Reading a nanobody interface on an Arm DNA-binding domain: sixteen substitutions, one at a time

The difficulty with this site is that it is greasy and charged at once. The target is an Arm DNA-binding domain-containing protein from Flavobacteriaceae (the sequence may be just one domain of it). The binding surface is a shallow hydrophobic patch formed where the face of a helix meets neighbouring strands, with lysines dotted around it. A binder has to bury enough oil to hold on, without stranding polar groups in the greasy part or putting the wrong charge beside the lysines. The binder here is a nanobody. All structures and binding effects below are computer predictions, not laboratory measurements, and nobody knows yet whether any of these designs really binds.

Target sequence: MNKHKIRVLFVIALNRIKKNNQAPIYCRITYNKKRKKFSTGIFINPDDWNSKQQIAKPPNKYKNLNTQLSLISQKINEAFLMLQILPNG

Starting nanobody: EVQLVESGGGLVQPGGSLRLSCAASGVISSINAMGWFRQAPGKGREFVATHGDLLGDERTNYADSVKGRFTISRDNAGNSVYLQMNSLRAEDTAVYYCLFMQLKIRGGKVLFAYWGQGTQVTVSS

A model of the two together, with the target as the first chain:
Amino acid sequence: MNKHKIRVLFVIALNRIKKNNQAPIYCRITYNKKRKKFSTGIFINPDDWNSKQQIAKPPNKYKNLNTQLSLISQKINEAFLMLQILPNG
Amino acid sequence: EVQLVESGGGLVQPGGSLRLSCAASGVISSINAMGWFRQAPGKGREFVATHGDLLGDERTNYADSVKGRFTISRDNAGNSVYLQMNSLRAEDTAVYYCLFMQLKIRGGKVLFAYWGQGTQVTVSS
Repeated sequence: MNKHKIRVLFVIALNRIKKNNQAPIYCRITYNKKRKKFSTGIFINPDDWNSKQQIAKPPNKYKNLNTQLSLISQKINEAFLMLQILPNG
Repeated sequence: EVQLVESGGGLVQPGGSLRLSCAASGVISSINAMGWFRQAPGKGREFVATHGDLLGDERTNYADSVKGRFTISRDNAGNSVYLQMNSLRAEDTAVYYCLFMQLKIRGGKVLFAYWGQGTQVTVSS
């Protein structure tokens, strides 16, 4: 039984803002005291990002983007669950 | 796209040793893990060993049938994985496949798995 939980957090890289005031969204994964992040390939106007709620606002404008982020988080959690059961076949 | 090349298989007597190698091309900077599976004639593919947990943890895991006899290791660059097989038995006879897994985001998919073409290990008198 694994006592460590995986945590997925989306973070905005303000220092990498591109034209049209678009900043990249990174996915930060934390597990067992280790932390890694990678680009999602998704961009957002920082004024529209709510970091506490982990969504882009308003939700109607960003339905597709918020769905993409939710799916990424879901797939990461699924991948780590699968890895924990690999030795048991 | 990741390409895997296994080597090191062959014919060996019971009690002997072999060292398998698997090299992955074009995947240096991704979060990844590598491992070995095997398939004996008439059976499904079964787990042998893994190295890594996709976050850089160097954790290894082994099938009960090979614990204490097989050791998985990896080079410093992380592009190759090895399986040292000692005290080989007839039941270890199989095609051994390298597995490479990585985290990246492409086309709505996050976990990618790649298989080698296999290398034959035969344990016989």

Numbering simply counts along each chain, so it won't match the usual antibody schemes.

In the starting model, the binder's L55 (CDR2) sat against target I29, Y31 and F80, with its neighbour L54 on L83. I31 (CDR1) covered K36 and F38. From CDR3, M101 reached L83 and L86, L103 met F80, I105 met F38, T40 and I72, V110 lay along K75 and I76, and L111 touched A79. Framework residues F47 and N61 both leaned on P87. Each mutant below was built on the best design so far, which I'll call the parent.

Model output for L103W: impaired binding to the target. L103 is in CDR3, and in the parent its side chain rested on target F80. With tryptophan there, the model no longer settled on a pose it could trust, so there are no new contacts to interpret. Tryptophan is still hydrophobic, so lost greasiness is an unlikely culprit. My inference is that the side chain was too bulky for a spot that suited leucine. The parent stayed as it was.

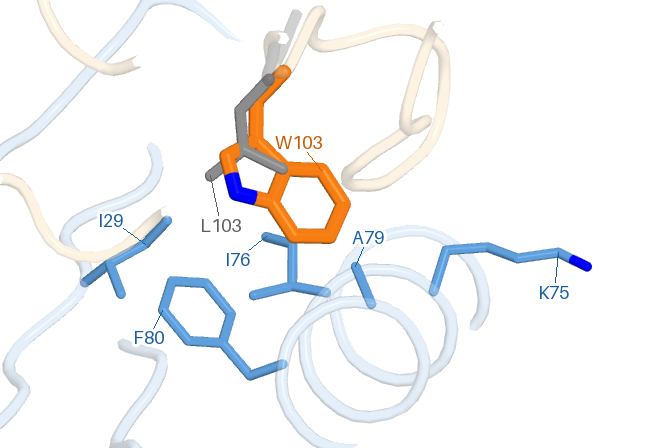
Close-up of L103W drawn on the parent's pose, with the old side chain in gray, the new one in orange and target residues I29, K75, I76, A79 and F80 in blue. Each close-up shows one of several predicted models, with close polar atoms joined by dashes; the text follows the consensus of the predictions, so the two can differ.

With L55N, the overall complex seemed more loosely bound, according to the model. L55 is in CDR2 and was one of the busiest residues in the parent, touching target I29, Y31 and F80. Asparagine is about the same size as leucine but carries a polar amide, and the predicted pose became unreliable. The likely reason is that the amide had to give up water to sit among greasy neighbours and got little back. The substitution was dropped.

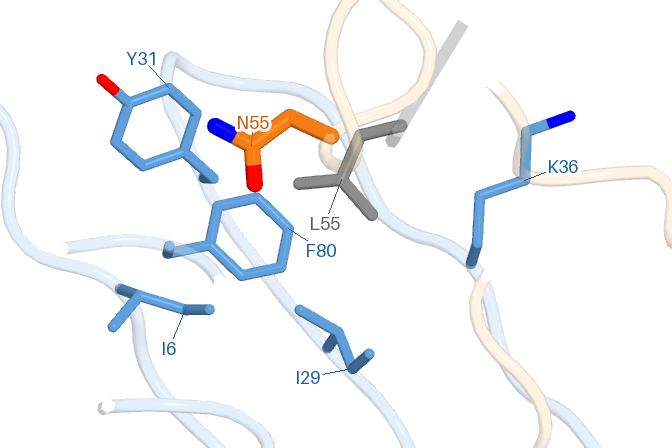
Close-up of L55N drawn on the parent's pose, with target residues I6, I29, Y31, K36 and F80.

After G108R, the binder was predicted to show parity in affinity with the parent. G108 is in CDR3 and made only marginal contact with target K75. The arginine lay against Q68 instead, and the whole pose shifted: F47 picked up L86, L54 picked up F80 and L103 picked up I76, while N61 let go of P87. A plausible reading is that a long, flexible side chain at the rim found a polar neighbour without adding much net binding. It wasn't carried forward.

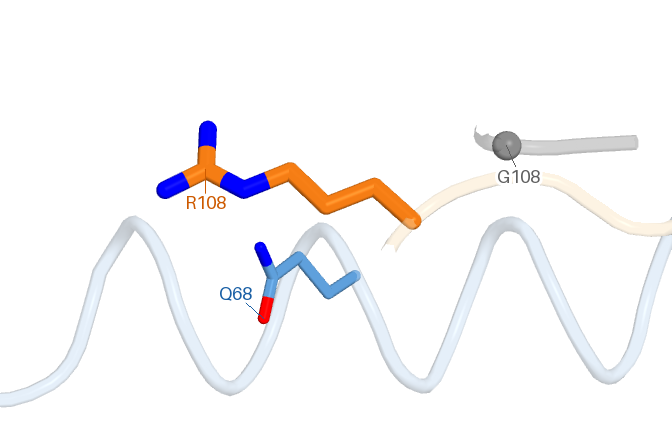
Close-up of G108R, with target residue Q68.

Model output for F112H: unaltered binding to the target. F112 is near the end of CDR3 and had no steady contact with the target in the parent. The histidine had none either. The one listed change was elsewhere, where N61 lost its contact with P87. With the side chain off the interface both before and after, a flat result is about what you'd expect. The parent was kept.

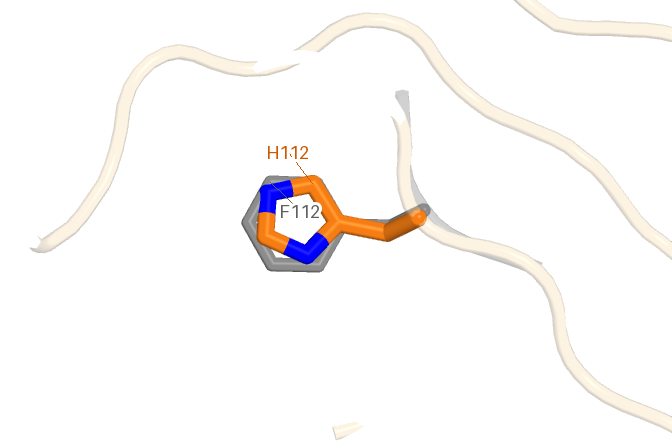
Close-up of F112H, where no target residue is close enough to be drawn.

With L103Y, the overall complex seemed more loosely bound in the prediction. This was the CDR3 position next to target F80 again, now with a smaller aromatic than tryptophan. Once more the model gave no pose worth trusting, so the contact with F80 can't be assumed to survive. Tyrosine is still larger than leucine and also brings a hydroxyl, so the result fits the idea that space is tight here, though it doesn't prove it. The parent still had L103.

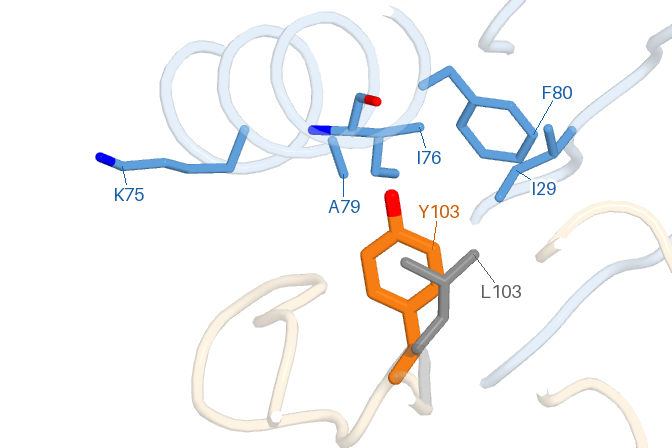
Close-up of L103Y drawn on the parent's pose, with target residues I29, K75, I76, A79 and F80.

After A113Y, the binder was predicted to show parity in affinity with the parent. A113, at the far end of CDR3, had no steady target contact. The new tyrosine did reach the target, lying against M82, and the pose shifted so that F47 met L86 and L54 met F80. So contacts were gained and the ranking still didn't move. Perhaps the cost of holding a large side chain in place cancelled what it earned. The substitution was not kept.

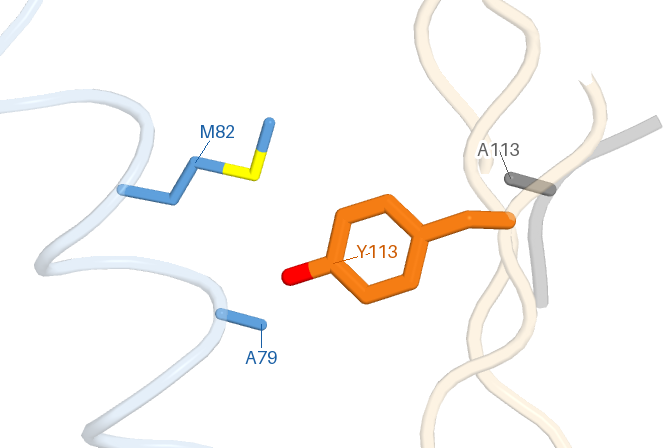
Close-up of A113Y, with target residues A79 and M82.

Model output for L55S: impaired binding to the target. This was the second substitution at the CDR2 leucine that covered I29, Y31 and F80. Serine is both smaller and more polar, and again the model couldn't place the complex reliably. Asparagine, which is close to leucine in size, had also failed here, so lost hydrophobic character explains both results better than lost size alone. L55 stayed in the parent.

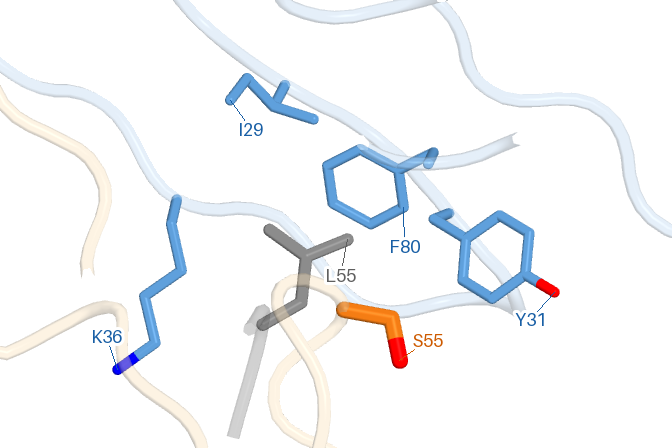
Close-up of L55S drawn on the parent's pose, with target residues I29, Y31, K36 and F80.

With L103R, the overall complex seemed more loosely bound, as modelled. The parent's leucine sat on F80, and the arginine that replaced it is longer and positively charged. No dependable pose came out. Three different side chains had now failed at 103, and what they share is being bigger than leucine. For arginine, a positive charge near target lysines could have made matters worse. The parent was unchanged.

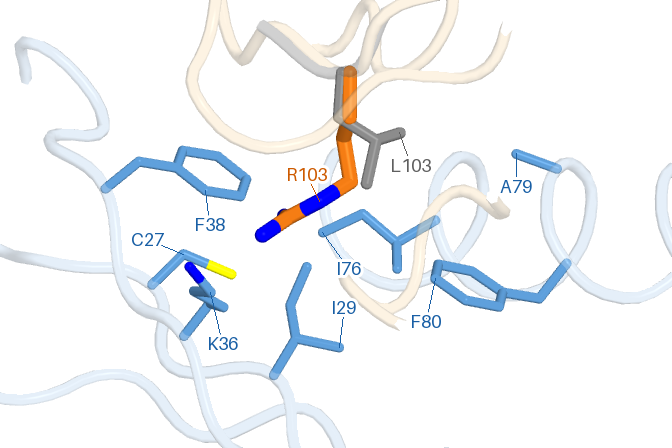
Close-up of L103R drawn on the parent's pose, with target residues C27, I29, K36, F38, I76, A79 and F80.

After I31M, the binder was predicted to show parity in affinity with the parent. I31 is the CDR1 residue that covered target K36 and F38. Methionine kept F38 and lost K36, while elsewhere F47 gained L86, L54 gained F80 and V110 gained I72. Swapping one hydrophobic side chain for another of similar bulk is a mild change, which probably explains the flat result. Isoleucine stayed.

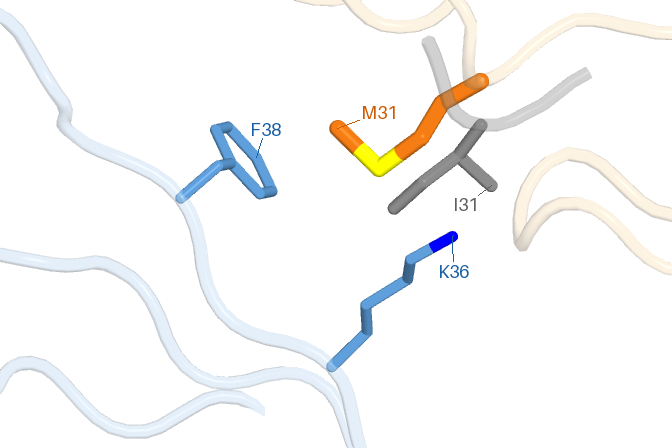
Close-up of I31M, with target residues K36 and F38.

Model output for V110E: impaired binding to the target. V110, in CDR3, lay along target K75 and I76. On paper, an acid next to a lysine looks attractive, but the model found no trustworthy pose and so showed no salt bridge. The likely problem is that the charged group also had to sit beside I76, where valine had been comfortable. The parent kept its valine.

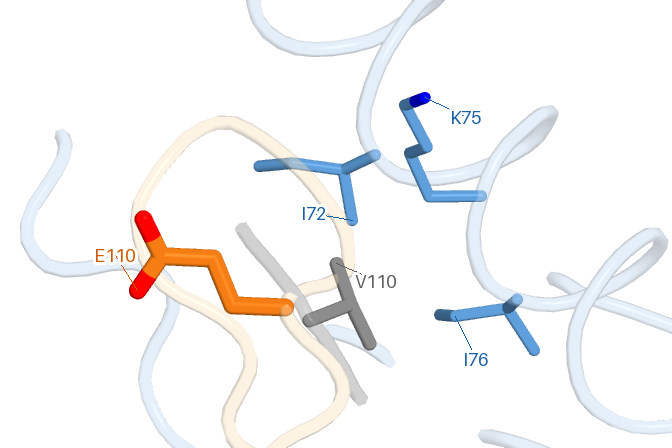
Close-up of V110E drawn on the parent's pose, with target residues I72, K75 and I76.

With L55R, the overall complex seemed more loosely bound, by the model's estimate. This put a long, positively charged side chain where leucine had touched I29, Y31 and F80, and the pose was again unreliable. Asparagine, serine and arginine differ a lot in size and charge, but all are polar, and all three lost. That makes a need for a hydrophobic side chain the simplest common explanation. The substitution was dropped.

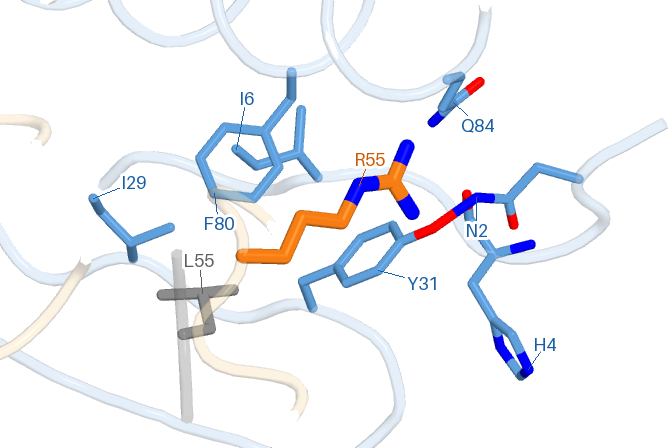
Close-up of L55R drawn on the parent's pose, with target residues N2, H4, I6, I29, Y31, F80 and Q84.

After V110S, the binder was predicted to show a loss in affinity relative to the parent. Serine carries no charge, so this mutant helps in reading V110E. The valine's contacts with K75 and I76 were again replaced by a pose too uncertain to interpret. Charge alone therefore can't account for both failures, whereas lost hydrophobic character fits each of them. V110 remained.

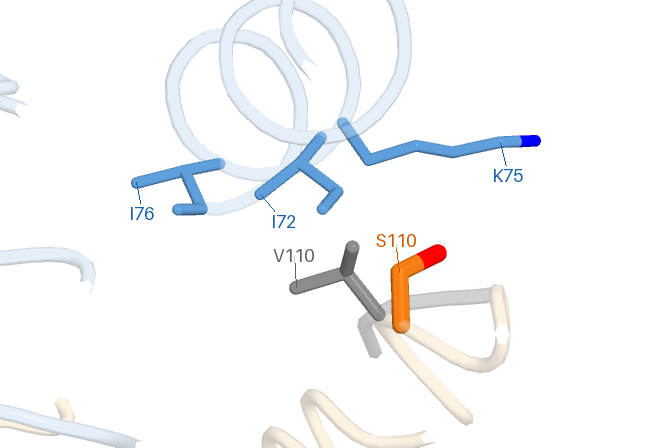
Close-up of V110S, with target residues I72, K75 and I76.

Model output for K104L: improved binding to the target. K104 is in CDR3 and had no steady target contact, and neither did the leucine that replaced it. The pose shifted, though. L54 gained F80, L99 gained M82, and D57 formed a salt bridge with target K34, while I31 lost F38 and both F47 and N61 lost P87. One plausible reason is that removing a positive charge from the binder eased repulsion from a lysine-rich surface. K104L was carried forward and became part of the parent.

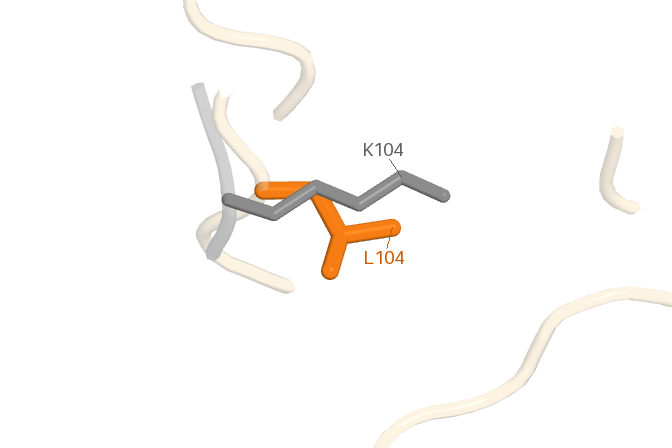
Close-up of K104L, where no target residue is close enough to be drawn.

With D53F, the overall complex seemed more tightly bound than the K104L parent, again as a prediction. D53 is in CDR2 and had been resting against target Y31. The phenylalanine made no steady contact of its own. Around it, I31 gained F38 and F80, and L54 gained Y31. In exchange, L55 lost I29, L99 lost M82 and the D57 salt bridge to K34 disappeared. The benefit looks indirect, perhaps from the extra hydrophobic contact made by I31 and L54. The parent now carried K104L+D53F.

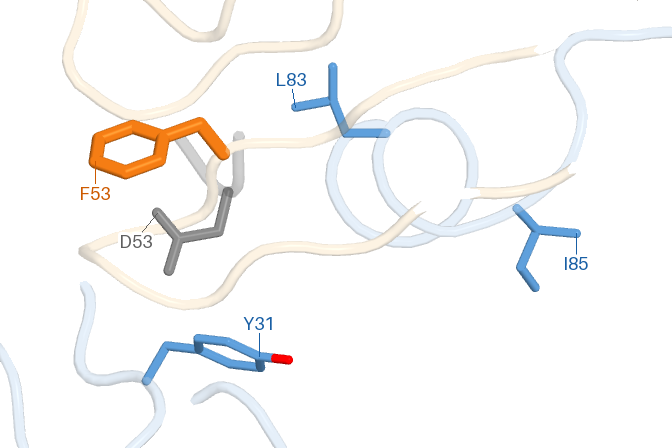
Close-up of D53F, with target residues Y31, L83 and I85.

After L54S, the binder was predicted to show a loss in affinity relative to the parent. By this stage L54, in CDR2, was touching Y31, F80, L83 and Q84. The serine held none of them steadily. F53 moved onto F80 and L83, and I31 reached K36, but D57 lost its hydrogen bond to Y31, the N61 side chain lost its hydrogen bond to the backbone of Q84, and L103 lost I29. Serine is probably too small and too polar to fill leucine's place, and the neighbours didn't make up the difference. L54 was retained.

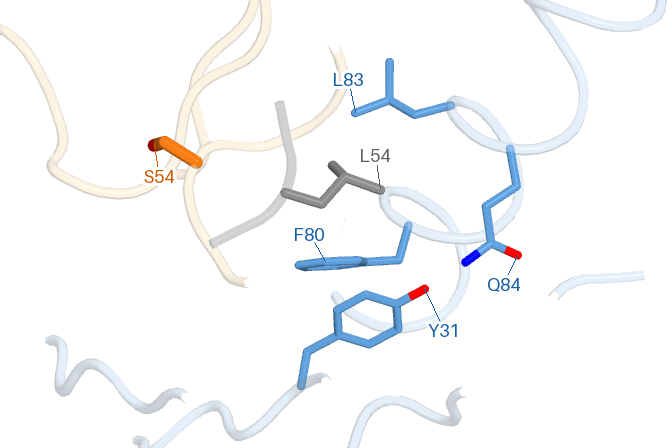
Close-up of L54S, with target residues Y31, F80, L83 and Q84.

Model output for G52A: improved binding to the target. G52 is in CDR2 and had no steady contact, and the alanine only grazed L83. The other listed change was a loss, with L103 coming away from F38. These contacts don't explain the gain. Alanine does make a backbone less flexible than glycine does, so a steadier loop is possible, but that is a guess. G52A was carried forward.

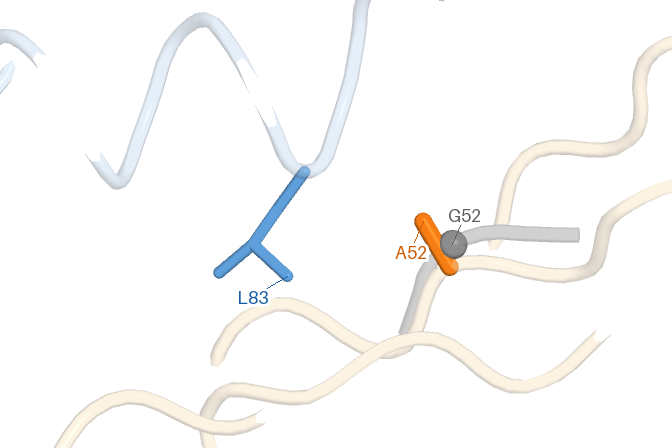
Close-up of G52A, with target residue L83.

That was the last trial, and the best design overall is the start plus K104L+D53F+G52A. It was predicted to bind far better than the starting nanobody, though the model was only moderately confident in its interface.

Final design: EVQLVESGGGLVQPGGSLRLSCAASGVISSINAMGWFRQAPGKGREFVATHAFLLGDERTNYADSVKGRFTISRDNAGNSVYLQMNSLRAEDTAVYYCLFMQLLIRGGKVLFAYWGQGTQVTVSS

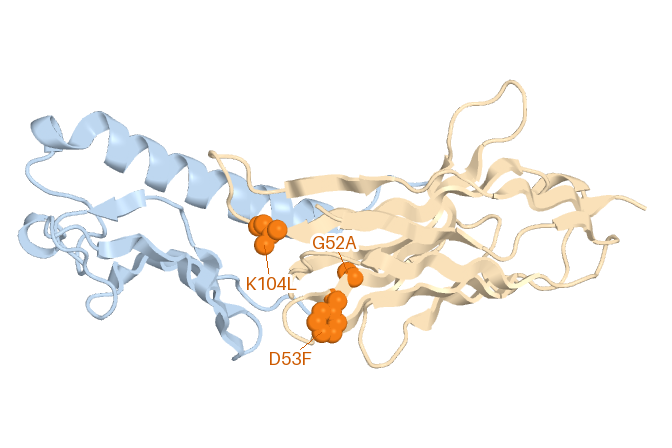
The whole final complex, with the target in pale blue, the binder in pale orange and the side chains that differ from the start as orange spheres.

So what does this target want from a binder? Going by the predictions, a set of medium-sized hydrophobic side chains from all three CDRs. In the final model, L54 covers Y31, F80, L83 and Q84, L55 covers I29, Y31 and K34, and V110 covers K75 and I76. The predictions favor keeping all three hydrophobic, since every polar replacement tried there lost. L103, now against I29 and I76, is best left as leucine: tryptophan, tyrosine and arginine all lost, though nothing smaller was tried. I31 seems more forgiving, as methionine did equally well. I105 and L111 also make hydrophobic contacts, but they were never varied, so their importance is only inferred.

Around that core, the predictions favor leucine over lysine at 104, where it ends up against F38, and phenylalanine over aspartate at 53. Alanine beat glycine at 52 for reasons the model doesn't make clear. Polar contacts look like edge work: D57 hydrogen-bonds to Y31, the N61 side chain to the backbone of Q84, and the backbone of G108 to K75. None of those three contacts was tested by removing it alone. Avoid polar or charged groups at 54, 55 and 110, and don't count on an acid beside K75 to pay its way. Don't assume more contact means better binding either, because G108R and A113Y both reached new target residues and gained nothing.